Designing a minibinder against a DUF7673 domain-containing protein from Pseudomonadales

Target sequence: MKTQTLTREEFIAQFIAKQEQERANCADMRKDPQACATVLWKLACGDTSGGRAASALLLSLWNNHFAANMRDVMGNLDIKHTEAVLGLLEHMGGGCWLERYLTQDQIVRVIDQWGEFHEVRRVRA

Starting binder, 66 residues: LREQLEREMEELWDRLYEAFNAGLAAAAEEEEEEESEEERQSRVIDGLLNPGYIGMKRIILRVLSQ

In silico complex, binder last:
Amino acid sequence: MKTQTLTREEFIAQFIAKQEQERANCADMRKDPQACATVLWKLACGDTSGGRAASALLLSLWNNHFAANMRDVMGNLDIKHTEAVLGLLEHMGGGCWLERYLTQDQIVRVIDQWGEFHEVRRVRA
Amino acid sequence: LREQLEREMEELWDRLYEAFNAGLAAAAEEEEEEESEEERQSRVIDGLLNPGYIGMKRIILRVLSQ
Repeated sequence: MKTQTLTREEFIAQFIAKQEQERANCADMRKDPQACATVLWKLACGDTSGGRAASALLLSLWNNHFAANMRDVMGNLDIKHTEAVLGLLEHMGGGCWLERYLTQDQIVRVIDQWGEFHEVRRVRA
Repeated sequence: LREQLEREMEELWDRLYEAFNAGLAAAAEEEEEEESEEERQSRVIDGLLNPGYIGMKRIILRVLSQ
């Protein structure tokens, strides 16, 4: 087989196909809110823009003293963590919130690193 | 807005393609063990997937928020 030099169109097609495969590879995680929470927590423990985004999402689901700008969150997450957000959100509400999937120690760790960036500031009128 | 979105996406694809070719050239120079040309191309593309995905999302979000 001869060495293949990809054209721009071939590169784009392969790139898109790999993105689709990566999304498909997330299907089992996507249906498991515990796995989604764990994946996002691991990212939130990192000192990256994705970590800041994941922490905003997690803390806003933990307590309404924190808020997440969803444009910022979604604009800083790779495919896997975007799918994790969507999977986790499908299971939120109706008395089922983040504390079912993450321990208080895990949340405190995220608060210690990122909490001040995501606090909702309310001016007492 | 559509024209700006299409232009910025094409520029991102150009940058990704340039990064792919540069990465492929560097990989060919440095890594010669067990790796076929096809596997090398796949690995270089894999390294661009997440930056590219994030770049695409940022363009869409920024252009649509103007």

The site has two parts. One is a target helix bearing hydrophobic Phe11, Ile12 and Phe15 between charged Arg8 and Lys18, with Leu6 in the preceding loop. The other spans target Arg71 to Thr82. Binder helix 1 lies against the first part, while helix 2 reaches both. Below, residues belong to the binder unless marked as the target's.

All structures and outcomes come from computational prediction, with none measured. Each variant is made from, and compared with, the best design so far, called the baseline.

1. If the binder takes on Trp13Met/Tyr53Ile/Ile54Leu, its engagement with the target will likely be greatly impaired. Trp13 in helix 1 covers target Phe11, Ile12, Phe15 and Ile16, whereas methionine reaches only Ile12. In helix 2, positions 53 and 54 both lose target Asp78. Reduced packing may be responsible, but no single replacement can be blamed.

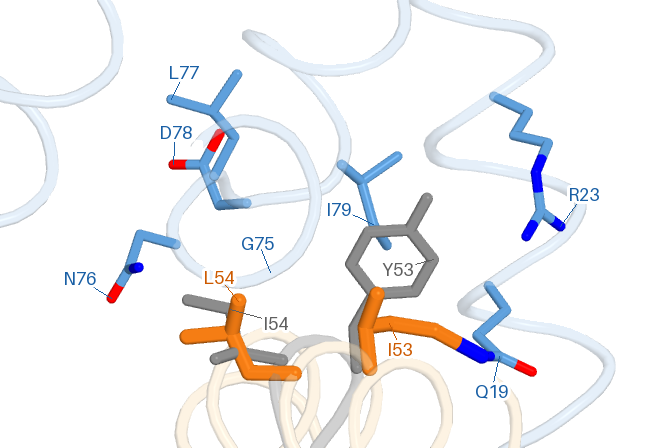
Tyr53Ile/Ile54Leu near target Gln19 and Asn76 to Ile79, with old side chains gray, new ones orange and target residues blue. Here and below, any dashes link polar atoms that lie close in one sampled model; the text counts only contacts that most of the models share.

2. Following Glu10Ser/Tyr17Phe/Leu61Phe, the complex is predicted to be more stable. Ser10 exchanges a salt bridge with target Arg8 for a hydrogen bond. Phe17 gives up tyrosine's hydrogen bonds to the target backbone but keeps its packing and adds target Leu6. In helix 2, Phe61 rests against target Arg71, Met74 and Gly75, which leucine only grazes. The added packing plausibly outweighs the polar losses, and all three replacements enter the baseline.

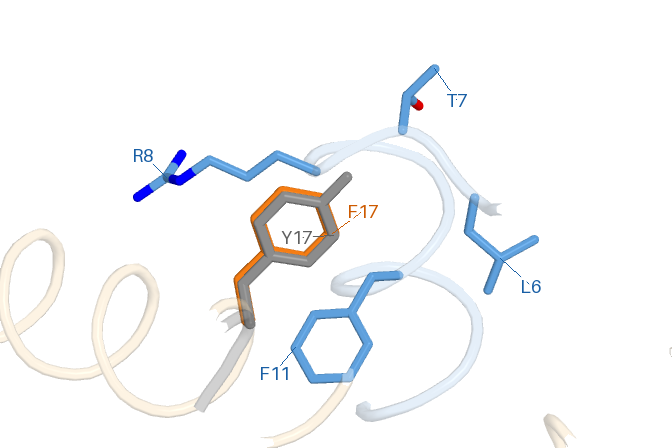
Tyr17Phe beside target Leu6, Thr7, Arg8 and Phe11.

3. With Ser10Trp/Arg62Phe, the modelled complex seems far more loosely bound. In the baseline, Ser10 hydrogen-bonds to target Arg8 and Arg62 just brushes target Arg71. A bulky indole may fit poorly at position 10, but the variant has no reliable placement from which to judge.

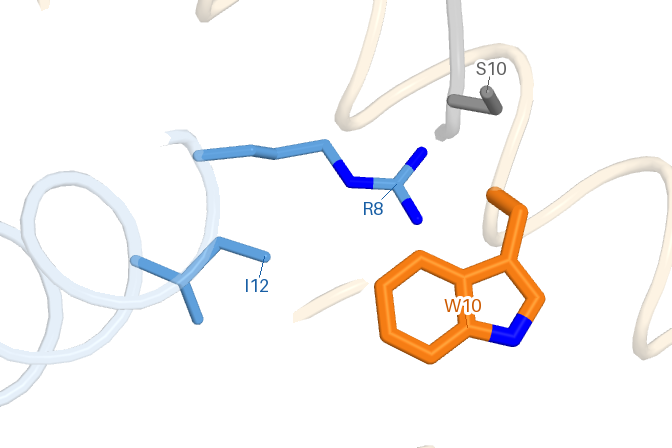
Ser10Trp beside target Arg8 and Ile12.

4. Against the baseline, Trp13Phe/Glu37Pro/Gln41Asn is predicted to leave binding about unchanged. Phe13 retains target Ile12 and Phe15, two of tryptophan's partners. Asn41 still meets target Leu6 but loses the hydrogen bond to the target Gln4 backbone, and Pro37 makes no lasting contact. The lost interactions appear dispensable, though the variant is not kept.

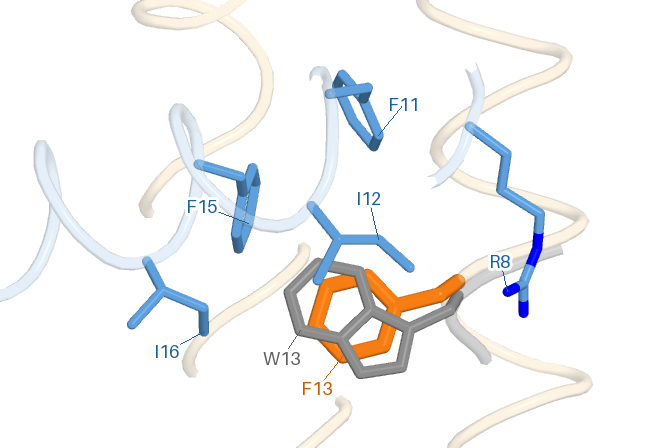
Trp13Phe among target Phe11, Ile12, Phe15 and Ile16.

5. Introduced into the binder, Phe20Met/Leu48His gives a predicted affinity that is severely compromised. Phe20 normally sits against target Leu6 and Phe11, and Leu48 against target Phe15. A flexible chain and a polar ring may suit this greasy patch poorly, although their positions are too uncertain to tell.

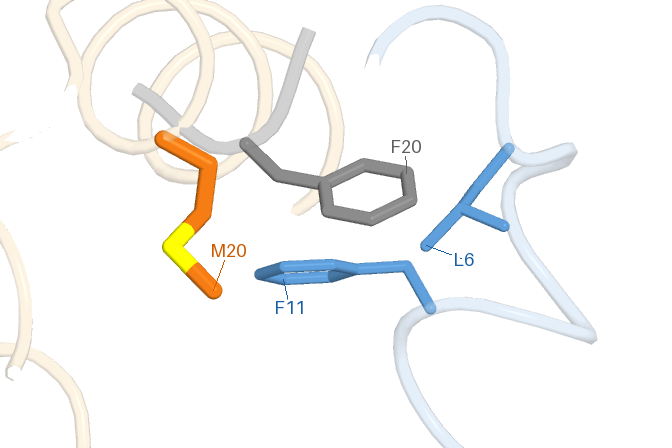
Phe20Met beside target Leu6 and Phe11.

6. If the binder takes on Phe20Asn/Phe61Leu/Arg62Tyr, its engagement will likely be much weaker. One ring is removed from target Leu6 and Phe11, and another from target Arg71, Met74 and Gly75. No dependable arrangement emerges, perhaps because both parts of the site lose packing together.

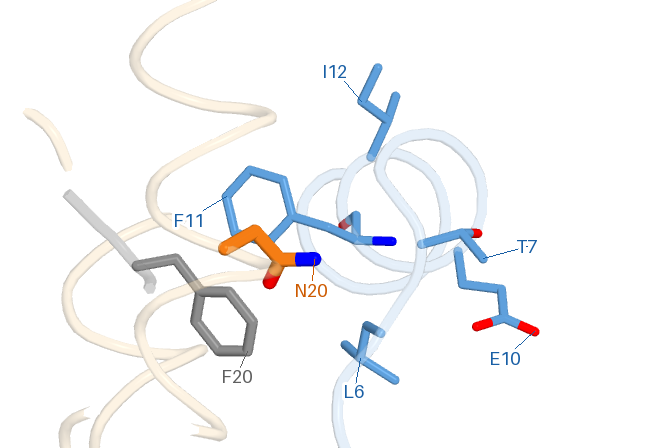
Phe20Asn near target Leu6 and Phe11, with the variant laid onto the baseline pose.

7. Following Phe20Trp/Met56Leu/Arg62Gln, the complex is expected to be less stable. Trp20 keeps phenylalanine's partners and adds target Thr5, but Phe17 and Gln41 both lose target Leu6. Leu56 also lacks methionine's contact with target Phe15. The larger ring may displace its neighbours, while the branched leucine may lack reach.

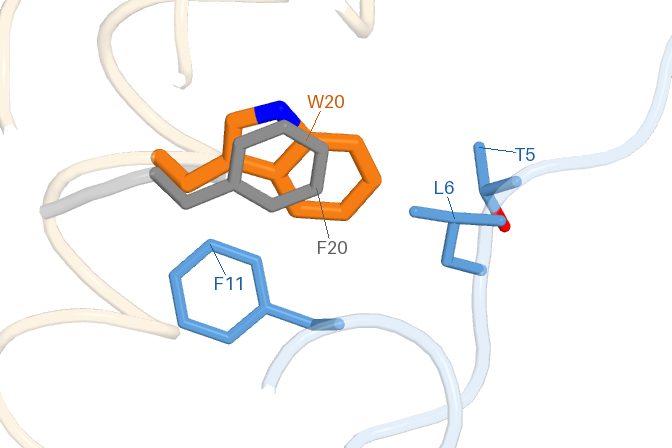
Phe20Trp beside target Thr5, Leu6 and Phe11.

8. With Ser42Asn/Asp46Glu, the modelled complex seems about as tightly bound. Both helix 2 positions face target Lys18. Glu46 loses aspartate's salt bridge despite having the same charge, while Asn42 keeps a hydrogen bond and adds packing against the lysine. These effects may cancel, and the baseline stays.

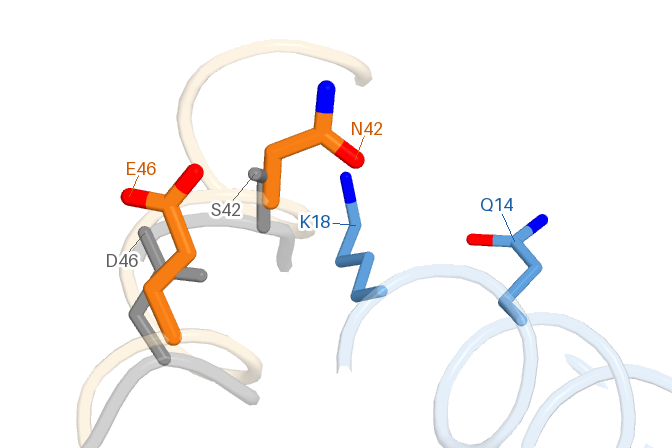
Ser42Asn/Asp46Glu beside target Gln14 and Lys18.

9. Against the baseline, Phe17Tyr/Lys57Asn is predicted to make a far poorer binder. Tyr17 recovers its original hydrogen bonds. However, Lys57 bonds to target Thr82 and the backbone of target Met74 and Leu77, whereas the shorter, neutral asparagine holds none of them, and the binder shifts. Losing the lysine is a likely cause, though it is not tested alone.

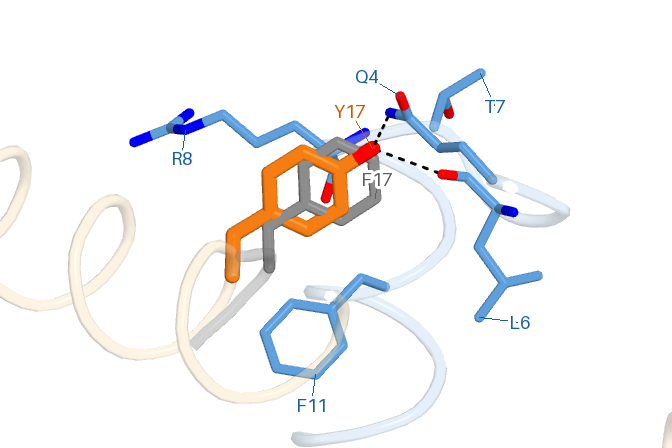
Phe17Tyr beside target Leu6, Thr7, Arg8 and Phe11.

10. Introduced together, Leu16Tyr/Phe61Tyr/Arg62Glu gives a computed affinity that is sharply reduced. Tyr16 keeps target Phe11 but loses target Phe15, as does Met56 elsewhere. Tyr61 loses target Met74, and Glu62 remains marginal. Hydroxyl-bearing rings may fit these hydrophobic contacts poorly.

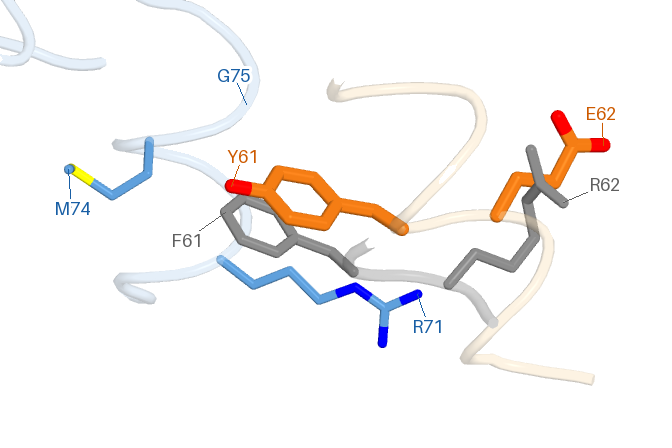
Phe61Tyr/Arg62Glu beside target Arg71, Met74 and Gly75.

11. If the binder takes on Leu48Thr/Leu49Gln, its engagement will likely be badly impaired. Both helix 2 leucines cover target Phe15, and Leu49 also lies along target Lys18. Polar replacements would be poorer partners for that aromatic ring, but the variant cannot be placed with confidence.

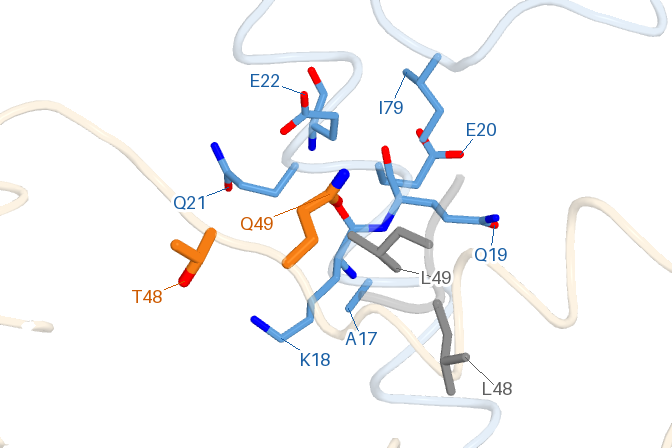
Leu48Thr/Leu49Gln near target Lys18, Gln19 and Ile79, with the variant laid onto the baseline pose.

12. Following Glu37Leu/Lys57Gly/Phe61Leu, the complex is predicted to be much less stable. Glycine has no side chain to replace lysine's hydrogen bonds, and it tends to weaken helices. Leu61 leaves the patch around target Met74, and the binder shifts, bringing Arg58 near the like-charged target Arg23. Leu37, like glutamate, only skims target Gln4, so the other two replacements are likelier causes.

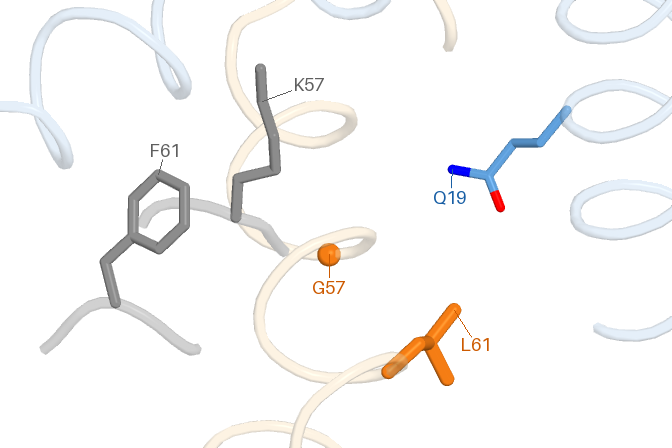
Lys57Gly/Phe61Leu and target Gln19, with the old binder laid onto the new pose.

13. With Arg58Ile/Arg62Leu, the modelled complex seems much more loosely bound. Arg58 hydrogen-bonds to target Asn76 and the backbone of target Gly75, which an isoleucine side chain cannot do. Neither new residue holds a contact, and the binder moves. Since Arg62 hardly meets the target, position 58 probably matters more.

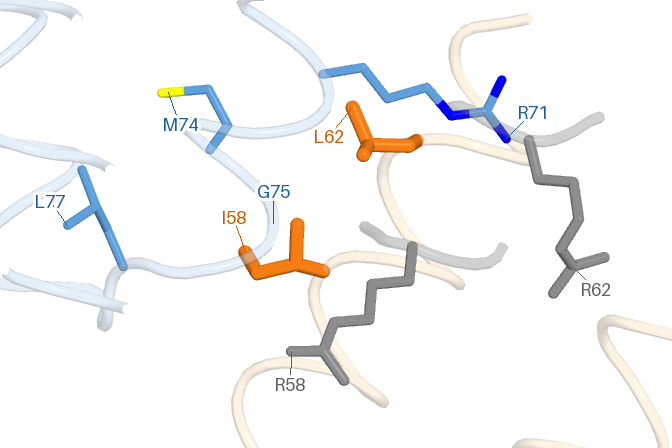
Arg58Ile/Arg62Leu near target Arg71, Met74, Gly75 and Leu77, with the old binder laid onto the new pose.

14. Against the baseline, Leu48Val/Tyr53Phe/Phe61Thr is predicted to make a much poorer binder. Val48 still meets target Phe15, and Phe53 retains target Asp78, Ile79 and Thr82. The small Thr61 loses target Met74 and Gly75, and Asn50 loses its hydrogen bond to the target Ile79 backbone. The missing ring at 61 is a reasonable suspect.

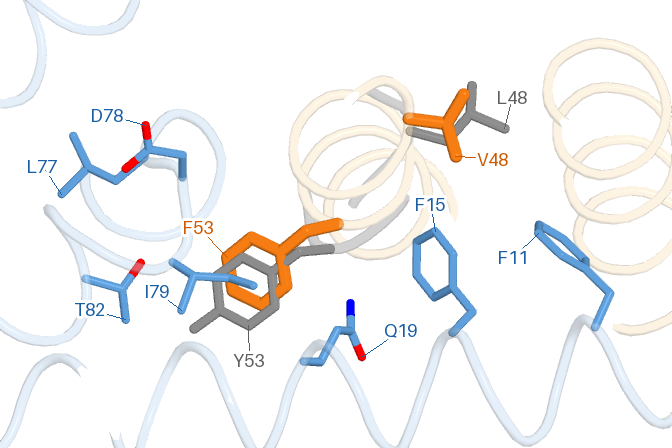
Leu48Val/Tyr53Phe near target Phe11, Phe15, Asp78, Ile79 and Thr82.

15. Introduced into the binder, Trp13Leu/Leu49Ile gives a predicted affinity that is improved. Leu13 keeps only target Ile12, much like methionine in variant 1, so broad coverage here appears unnecessary. Ile49 retains target Phe15 and Lys18 while adding packing and a backbone hydrogen bond with target Gln19, and Ile45 gains target Gln14. Helix 2 may therefore sit more snugly. Both replacements are carried forward.

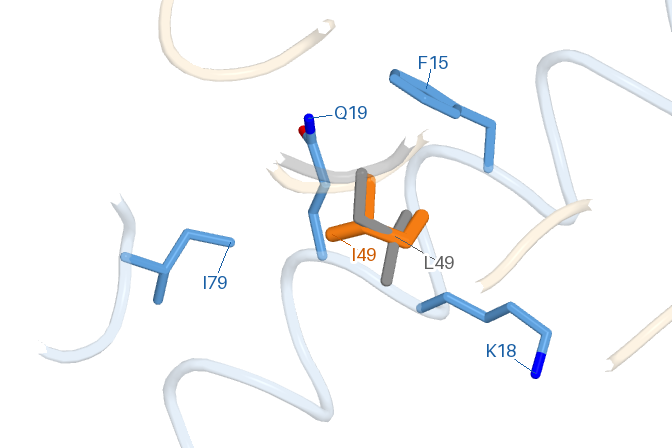
Leu49Ile among target Phe15, Lys18, Gln19 and Ile79.

16. If the binder takes on Leu1Ser/Asn21Gln/Glu37Leu, its engagement will likely be enhanced. Where Glu37 scarcely reaches the target, Leu37 now lies against target Thr3 and Gln4, and Gln41 gains a hydrogen bond to the target Leu6 backbone. Positions 1 and 21 make no persistent contact before or after. This suggests Leu37 helps, although it lacks such packing in variant 12. All three replacements join the baseline.

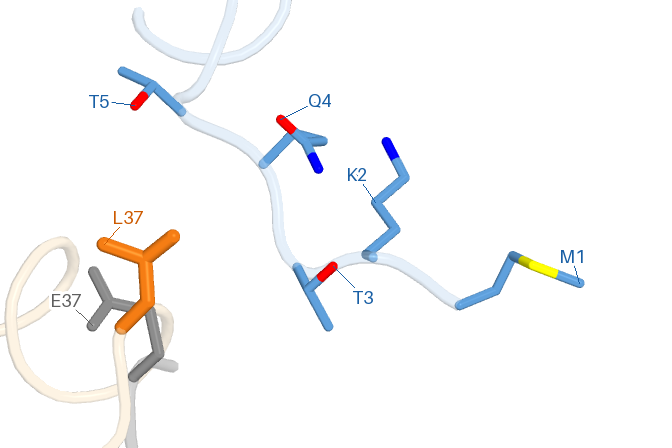
Glu37Leu beside target Met1 to Thr5.

17. Following Leu13Lys/Ile45Asn/Tyr53Trp, the complex is expected to be far less stable. Lysine puts a charge where leucine meets target Ile12. Asparagine replaces a hydrophobic contact with target Phe11, Gln14, Phe15 and Lys18, and tryptophan adds bulk near target Asp78 and Ile79. Without a trustworthy structure, these possible causes remain unresolved.

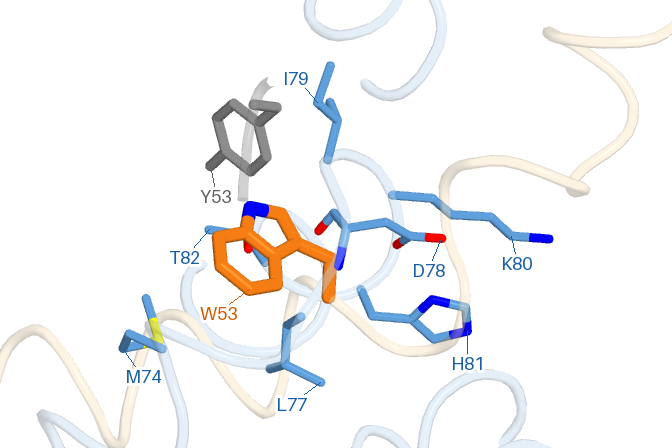
Tyr53Trp near target Asp78, Ile79 and Thr82, with the variant laid onto the baseline pose.

The best design is variant 16, which includes the replacements from variants 2 and 15 and is predicted to bind far better than the start.

Final sequence: SREQLEREMSELLDRLFEAFQAGLAAAAEEEEEEESLEERQSRVIDGLINPGYIGMKRIIFRVLSQ

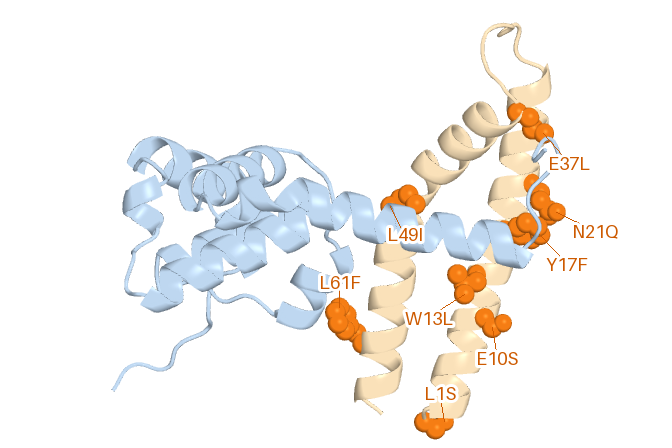
The final complex, with the target pale blue, the binder pale orange and side chains that differ from the start as orange spheres.

Over target Leu6, Phe11 and Phe15, the predictions favor a hydrophobic surface: phenylalanines at 17 and 20, branched aliphatic residues at 16, 45, 48 and 49, and methionine at 56. Leucine suffices at 13 and appears useful at 37. At the edges, Ser10 and Asp14 supply polar partners for target Arg8, as Ser42 and Asp46 do for target Lys18.

Across target Arg71 to Thr82, they favor Tyr53 and Phe61 for packing, with the long donors Lys57 and Arg58 reaching the target backbone. They argue against polar residues in the hydrophobic patch, shorter side chains at 57 or 58, and replacing Phe20 or Phe61. Because every variant combines replacements, each of these preferences remains an inference.